A tryptophan on a surface loop is the most distinctive residue of this site on a bacterial RNase H type-1 domain-containing protein. Beside it lies a pair of helical leucines, and further along is a cluster of acidic side chains. The binder is a nanobody. The structures and binding effects described here all come from computation, and none has been measured.

Target sequence: MKQLFINTDGGSRGNPGPAAIGVAFFDETEKVLRTHKSKIGVGTNNEAEYQAIIEALKILNSGSIAGLGELVDSKIICRLDSLLVVEQVSGRWKIKQPHIAQFNIEIHRQLADLDLSVSFVHVPREQNKLADKLVNEALDGE

Starting nanobody: DVQLVESGGGLVQPGGSLRLSCAASESIFRGNDMAWYRQGPGEQRELVAVIFVNGDTNYADSVKGRFTISRDNAKNMVYLLMSNLRPEDTAVYYCNRIKGSPWGQGTQVTVSS

Here is the predicted structure of the unmutated complex.
């Protein structure tokens, strides 16, 4: 049984301002399997964090991770450096903003489509460096 | 090179009040959503309150109605007004941006009869 790690990050310059996402996929040995980055227009830091998770789950649902075998029976651990988002996505902390609640609904729709074990965990920022780098590259125009 | 300084903690009786202060460096504070966290003995650090740059706030259910987070953008300050304190509020309190790191030393709050 294999583990897949996903690191996500989102951020904006200005908050709100130009925003981007970064996503990195790792195997159980922390080998990078795939990365993704994208500008997402104008948004807040928190909106970008949610959109990064949504995009990561879309990539998983698309089956487009090269070098990964079957995902059946894989344990998927999504790692974020925002404790707020981890707590909200996990259902332990309330979401008061309606548009953030809509992102959370989409996350759970994607999770239902996956039919895989996905958990969300908080990691220190120092353990999310690649995802953070991808956000900055997207904002800088690479 | 001090990036975060928490203060205002102390020993207080149940039902009492304290006001915590956090002085943050400009690089930590400006443009960032800010939060107060706490860590009890043998526990992991938990999120207590958040204040967004637009002024919106959110609170842990355990402190809602008792704690108030605020910010002073001109002074790069974050505050936590704690009222009706309970023994379970005993912890080291930290402020930071939502993504954390680096961390200050925190300020100890002890609620005991």
């Amino acid at each position: 049984m294999k583990q897949l790690f996903i690191n996500t990050d989102g951020g904006s310059r200005g908050n709100p301002g130009p925003a981007a996402i970064g996503v990195a996929f790792f195997d159980e040995t922390e080998k990078v399997l795939r990365t993704h980055k994208s500008k997402i227009g104008v948004g807040t830091n928190n909106e970008a964090e949610y959109q990064a998770i949504i995009e990561a789950l879309k990539i998983l649902n698309s089956g487009s991770i090269a070098g990964l075998g079957e995902l059946v029976d894989s344990k998927i651990i999504c790692r974020l450096d925002s404790l707020l988002v981890v707590e909200q996505v996990s259902g332990r902390w309330k979401i008061k903003q309606p548009h953030i609640a809509q992102f959370n609904i989409e996350i759970h729709r994607q999770l239902a489509d996956l039919d895989l074990s996905v958990s969300f965990v908080h990691v220190p920022r120092e353990q999310n460096k690649l995802a953070d780098k991808l956000v900055n590259e997207a904002l800088d125009g690479e | 090179d001090v990036q975060l300084v928490e203060s205002g903690g102390g020993l207080v009786q149940p039902g009492g009040s304290l006001r915590l202060s956090c002085a943050a460096s400009e690089s930590i504070f400006r443009g960032n959503d800010m939060a107060w966290y706490r860590q009890g003995p043998g526990e992991q650090r938990e999120l207590v309150a958040v204040i967004f740059v637009n002024g919106d706030t959110n609170y842990a259910d355990s402190v809602k109605g008792r704690f108030t987070i605020s910010r002073d953008n001109a002074k790069n300050m974050v505050y936590l007004l704690m009222s009706n304190l309970r023994p379970e509020d005993t912890a080291v309190y930290y402020c930071n941006r939502i993504k954390g790191s680096p961390w200050g030393q925190g300020t100890q709050v002890t609620v005991s009869s």

Residues are numbered sequentially along each chain, without an antibody numbering scheme. Each mutant is made from the current lead and compared with it, beginning with the starting nanobody.

## Mutant 1: S101R

Ser101, in the binder's CDR3, forms a hydrogen bond with the target's Glu126. With arginine in its place, the mutant underperforms in silico and is set aside.

Arg101 lies against Glu126 and forms a salt bridge with it, but the binder's Val50 loses contact with the target's Leu84. An exposed salt bridge often gains little over solvation by water, and this one may not repay the disturbed packing elsewhere.

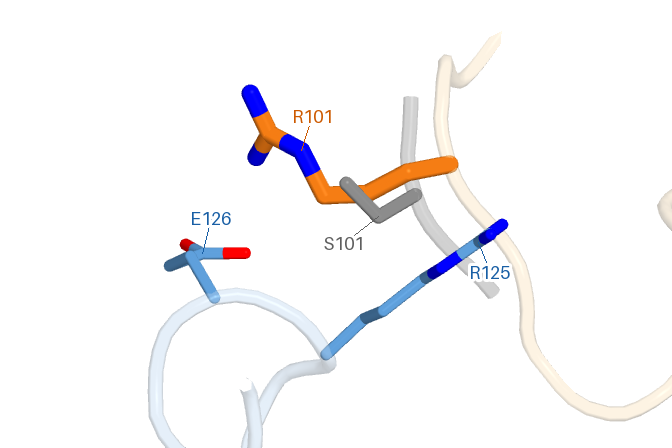
S101R is shown near the target's Arg125 and Glu126, with the old side chain gray, the new one orange and target residues blue, as in all the close-ups. In every panel, a dashed line is a polar contact in that particular model; the description keeps to bonds found in a majority of the models.

## Mutant 2: I98R

The binder's Ile98, also in CDR3, rests against the target's Ser82 and Leu84. Replacing it with arginine is predicted to diminish binding sharply.

The mutant cannot be placed reliably on the target, so its contacts are unknown. A long, positively charged side chain may simply not fit where the compact isoleucine sits.

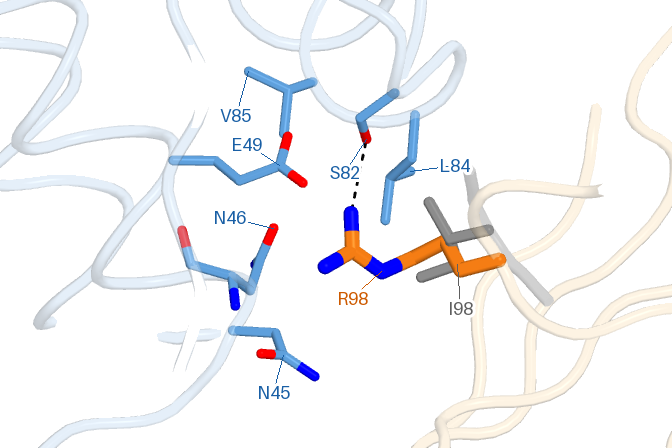
I98R is shown with the target's Asn46, Glu49, Ser82 and Leu84 among the surrounding residues.

## Mutant 3: N58D

In CDR2, Asn58 lies against the target's Trp93 and hydrogen-bonds to the backbone of its Lys94. The predicted effect of aspartate is neutral, and the current lead stays.

Asp58 gives up the hydrogen bond but keeps the Trp93 contact and also touches the target's Lys96. The binder's Lys64 is no longer close to the like charge of Lys94. A negative charge beside this lysine-rich loop plausibly offsets the lost bond.

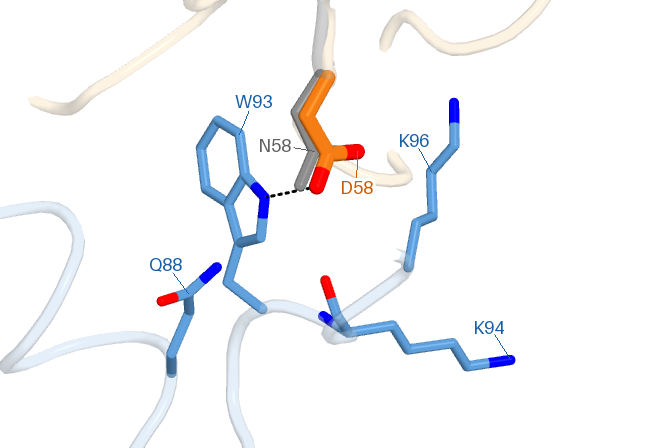
N58D is shown beside the target's Gln88, Trp93, Lys94 and Lys96.

## Mutant 4: N58P

The same Asn58, with its contacts to the target's Trp93 and Lys94, now becomes proline. This mutant is a poorer predicted binder and is not kept.

Pro58 still touches Trp93, but the Lys94 bond is gone, as is the backbone hydrogen bond from the binder's Thr57 to the target's Lys96. Aspartate also lost the Lys94 bond without a net cost, so the likelier trouble is that proline constrains the backbone and pulls its neighbor out of position.

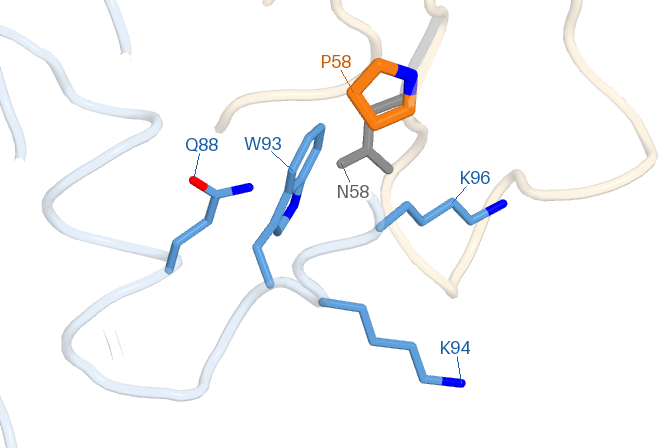
N58P is shown beside the target's Gln88, Trp93, Lys94 and Lys96.

## Mutant 5: G100L

Gly100 in CDR3 only grazes the target's Arg125. Leucine at this position is expected to hurt binding badly.

Leu100 reaches the target's His122, while the binder's Ser101 loses its bond to Glu126 and its Leu47 leaves the target's Leu83. These losses suggest a shift in how the nanobody sits. Glycine may supply a backbone conformation or a clearance that leucine cannot.

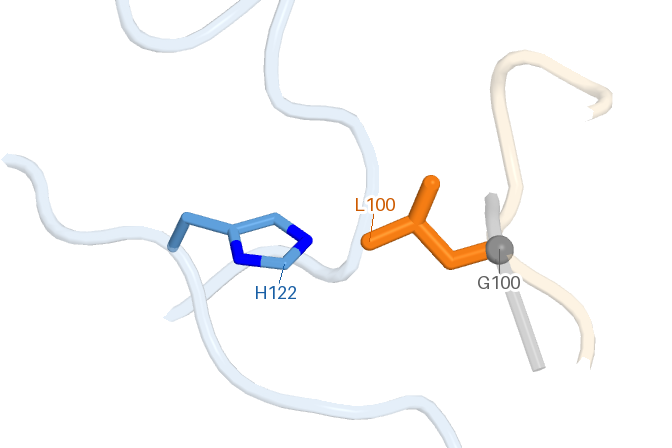
G100L is shown with the target's His122.

## Mutant 6: D56E

Asp56 in CDR2 makes only marginal contact with the target's Gln97. Lengthened to glutamate, it gives a mutant that outperforms the starting nanobody in silico and becomes the current lead.

Glu56 forms a hydrogen bond with Gln97. The extra methylene probably brings the carboxylate within reach of the glutamine, adding an interaction with no change in charge.

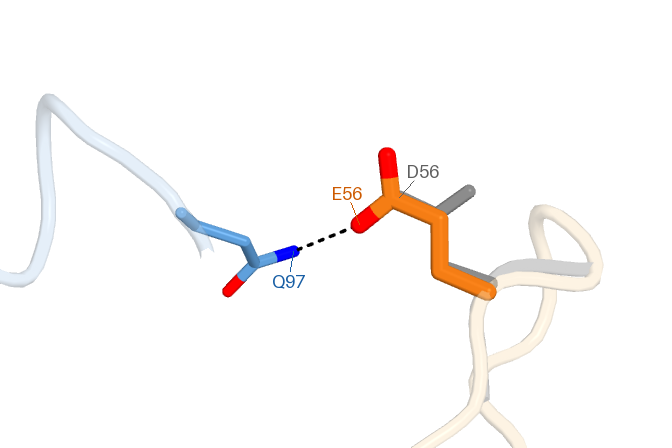
D56E is shown with the target's Gln97.

## Mutant 7: V53P

The binder's Val53, in CDR2, brushes the target's Asn15. The predicted effect of proline here is strongly negative, and valine stays.

Pro53 touches Asn15 just as lightly, and over in CDR3 the binder's Lys99 no longer lies snugly against the target's Glu49. The local contacts do little to explain so large a drop, though proline may distort the CDR2 turn.

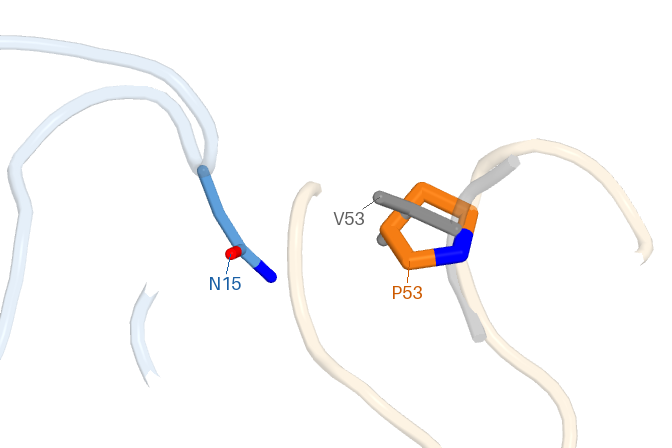
V53P is shown with the target's Asn15.

## Mutant 8: D33H

Asp33 in CDR1 hydrogen-bonds to the target's Asn15. Histidine in its place makes a much poorer predicted binder.

No dependable bound arrangement emerges for this mutant. The change both removes a negative charge and introduces a bulky ring, and either could upset the fit beside Asn15.

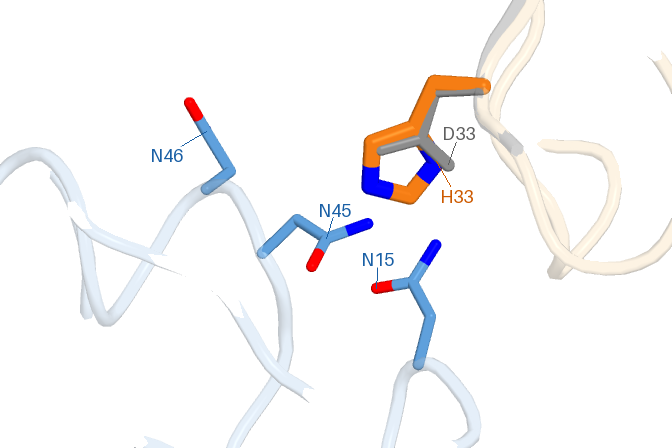
D33H is overlaid on the earlier design's pose, with the target's Asn15, Asn45 and Asn46.

## Mutant 9: D33E

Here Asp33, the binder's partner for the target's Asn15, becomes glutamate, which keeps the charge and adds length. The mutant underperforms in silico by a wide margin.

Glu33 still hydrogen-bonds to Asn15, so the contacts leave the loss unexplained. Charge and a bond to Asn15 appear to be insufficient, perhaps because the longer side chain must strain to fit.

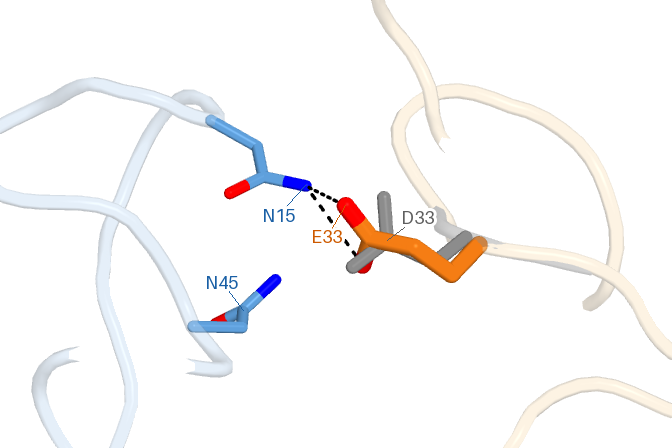
D33E is shown with the target's Asn15 and Asn45.

## Mutant 10: F52L

Phe52 in CDR2 sits against the target's Leu84. Exchanging it for leucine is predicted to diminish binding greatly, so the current lead stands.

Leu52 no longer reaches Leu84 and only skims the target's Gln97, and the binder's Glu56 loses its hydrogen bond to that glutamine. The broad aromatic ring probably both covers Leu84 and helps position its CDR2 neighbors, which a smaller hydrophobic side chain fails to do.

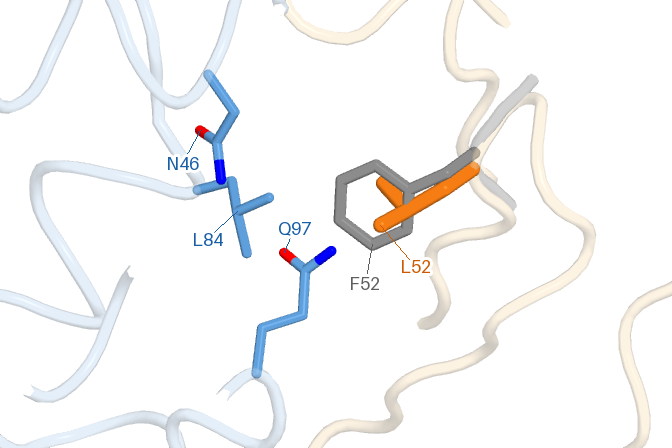
F52L is shown with the target's Asn46, Leu84 and Gln97.

## Mutant 11: G31H

Gly31 in CDR1 hydrogen-bonds through its backbone to the target's Asn15. Histidine here is predicted to boost binding, and the change joins D56E in the current lead.

His31 preserves the backbone bond to Asn15, settles against the target's Gly14 and hydrogen-bonds to that residue's backbone. Having no side chain, Gly14 leaves its main chain accessible, which likely suits a flat, polar ring.

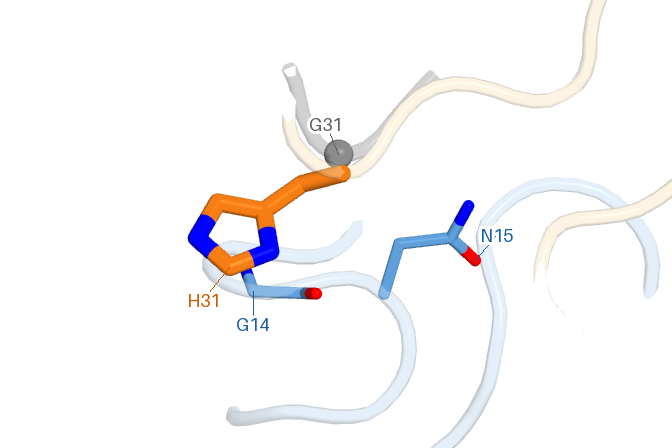
G31H is shown with the target's Gly14 and Asn15.

## Mutant 12: D33N

The binder's Asp33, still bonded to the target's Asn15, is replaced by asparagine, similar in shape but uncharged. This is expected to hurt binding severely, and aspartate is retained.

The prediction gives no trustworthy pose for the complex. Taken with the histidine and glutamate mutants, the result suggests that position 33 needs both the negative charge and the short reach of aspartate.

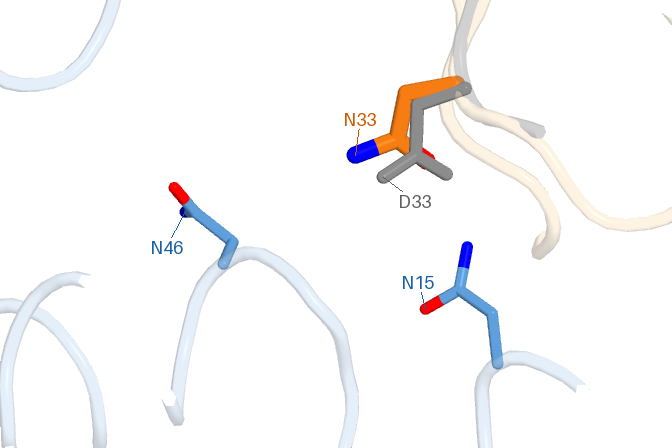
D33N is overlaid on the earlier design's pose, with the target's Asn15 and Asn46.

## Mutant 13: K99R

Lys99 in CDR3 reaches into the target's acidic cluster. It forms salt bridges with Asp9 and Glu49, hydrogen-bonds to the Gly10 backbone and lies against Glu49 and Asp81. With arginine, the predicted effect is negative.

Arg99 keeps the Asp9 salt bridge, loses the other interactions and comes close to the positive charge of the target's Arg125. Lysine's compact ammonium group seems to fit among these oxygens better than a wide guanidinium does.

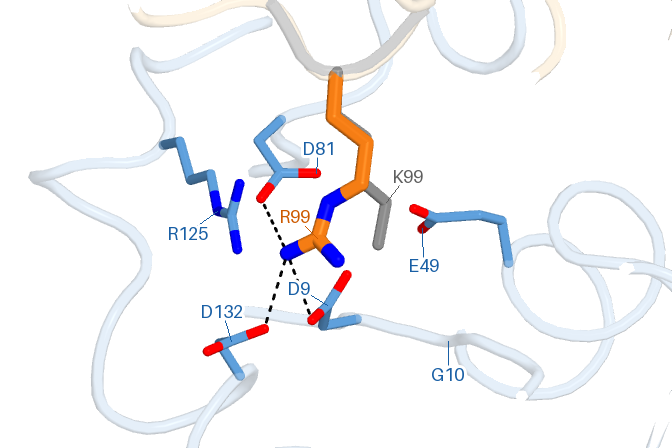
K99R is shown with the target's Asp9, Gly10, Glu49, Asp81, Arg125 and Asp132.

## Mutant 14: I98D

Ile98, the binder residue against the target's Ser82 and Leu84, is changed to aspartate. The mutant performs about as well as the current lead in silico and is not adopted.

Asp98 trades the packing for a hydrogen bond to Ser82, apparently an even exchange. Position 98 therefore need not be hydrophobic, and the earlier arginine more likely suffered from its length or positive charge.

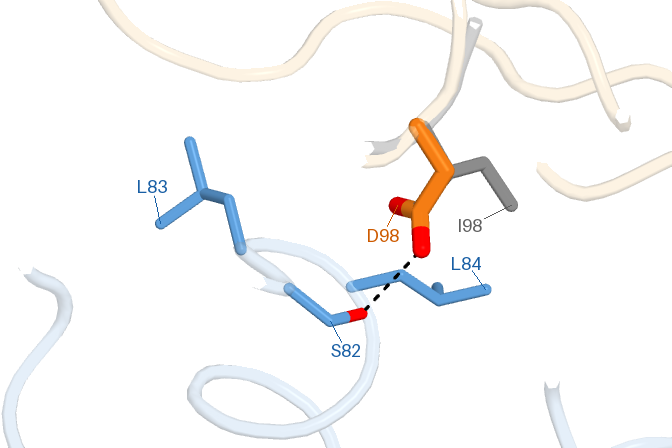
I98D is shown with the target's Ser82, Leu83 and Leu84.

## Mutant 15: K99H

Histidine replaces the binder's Lys99, which engages the target's Asp9, Gly10, Glu49 and Asp81. The result is a far poorer predicted binder, and lysine stays.

His99 hydrogen-bonds to Glu49 and touches both it and the target's Ser82, but forms no salt bridge. The binder's Asp33 also loses its bond to Asn15. Shorter and mostly neutral, histidine probably cannot satisfy the acidic cluster, which would explain a larger loss than with the still-charged arginine.

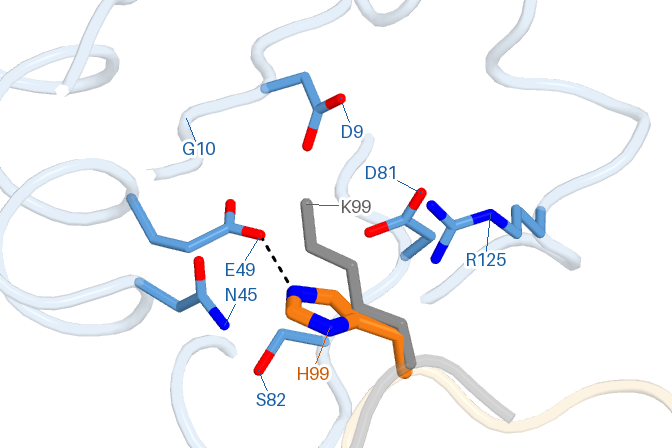
K99H is shown with the target's Asp9, Gly10, Glu49, Asp81 and Ser82 among the surrounding residues.

## The resulting design

The best design is G31H+D56E. It outperforms the starting nanobody in silico, and its interface is modelled with confidence.

Final sequence: DVQLVESGGGLVQPGGSLRLSCAASESIFRHNDMAWYRQGPGEQRELVAVIFVNGETNYADSVKGRFTISRDNAKNMVYLLMSNLRPEDTAVYYCNRIKGSPWGQGTQVTVSS

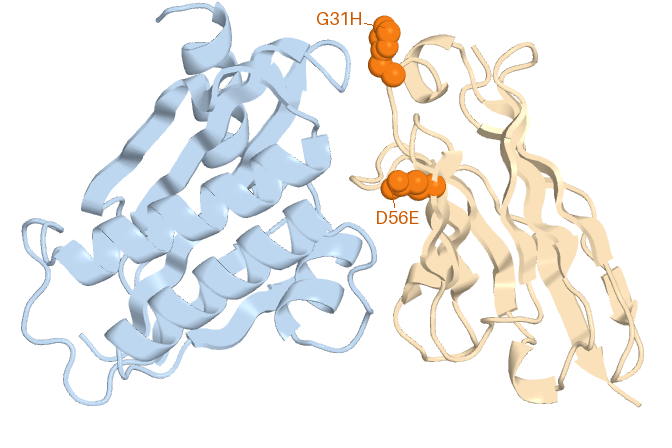
The whole final complex is shown with the target pale blue, the binder pale orange and the side chains that differ from the start as orange spheres.

## What this target wants

The predictions favor lysine at binder position 99, set among the target's Asp9, Glu49 and Asp81, and aspartate at 33, facing Asn15. They also favor the aromatic Phe52 over the target's Leu84. Even conservative substitutions at these positions are expected to hurt. The binder's Tyr37, Leu47, Val50 and Ala60 complete the hydrophobic cover of Leu83, Leu84 and Trp93, though none was varied.

The predicted gains come from polar side chains that add hydrogen bonds while preserving existing contacts: histidine at 31 for the target's Gly14, and glutamate at 56 for its Gln97. There is some freedom at 58, which accepts asparagine or aspartate, and at 98, which accepts isoleucine or aspartate.

The predictions argue against proline at 53 or 58, arginine at 98, 99 or 101, and a bulky leucine in place of Gly100. A new contact, even a salt bridge, appears to be a poor bargain when it costs established contacts elsewhere on the interface.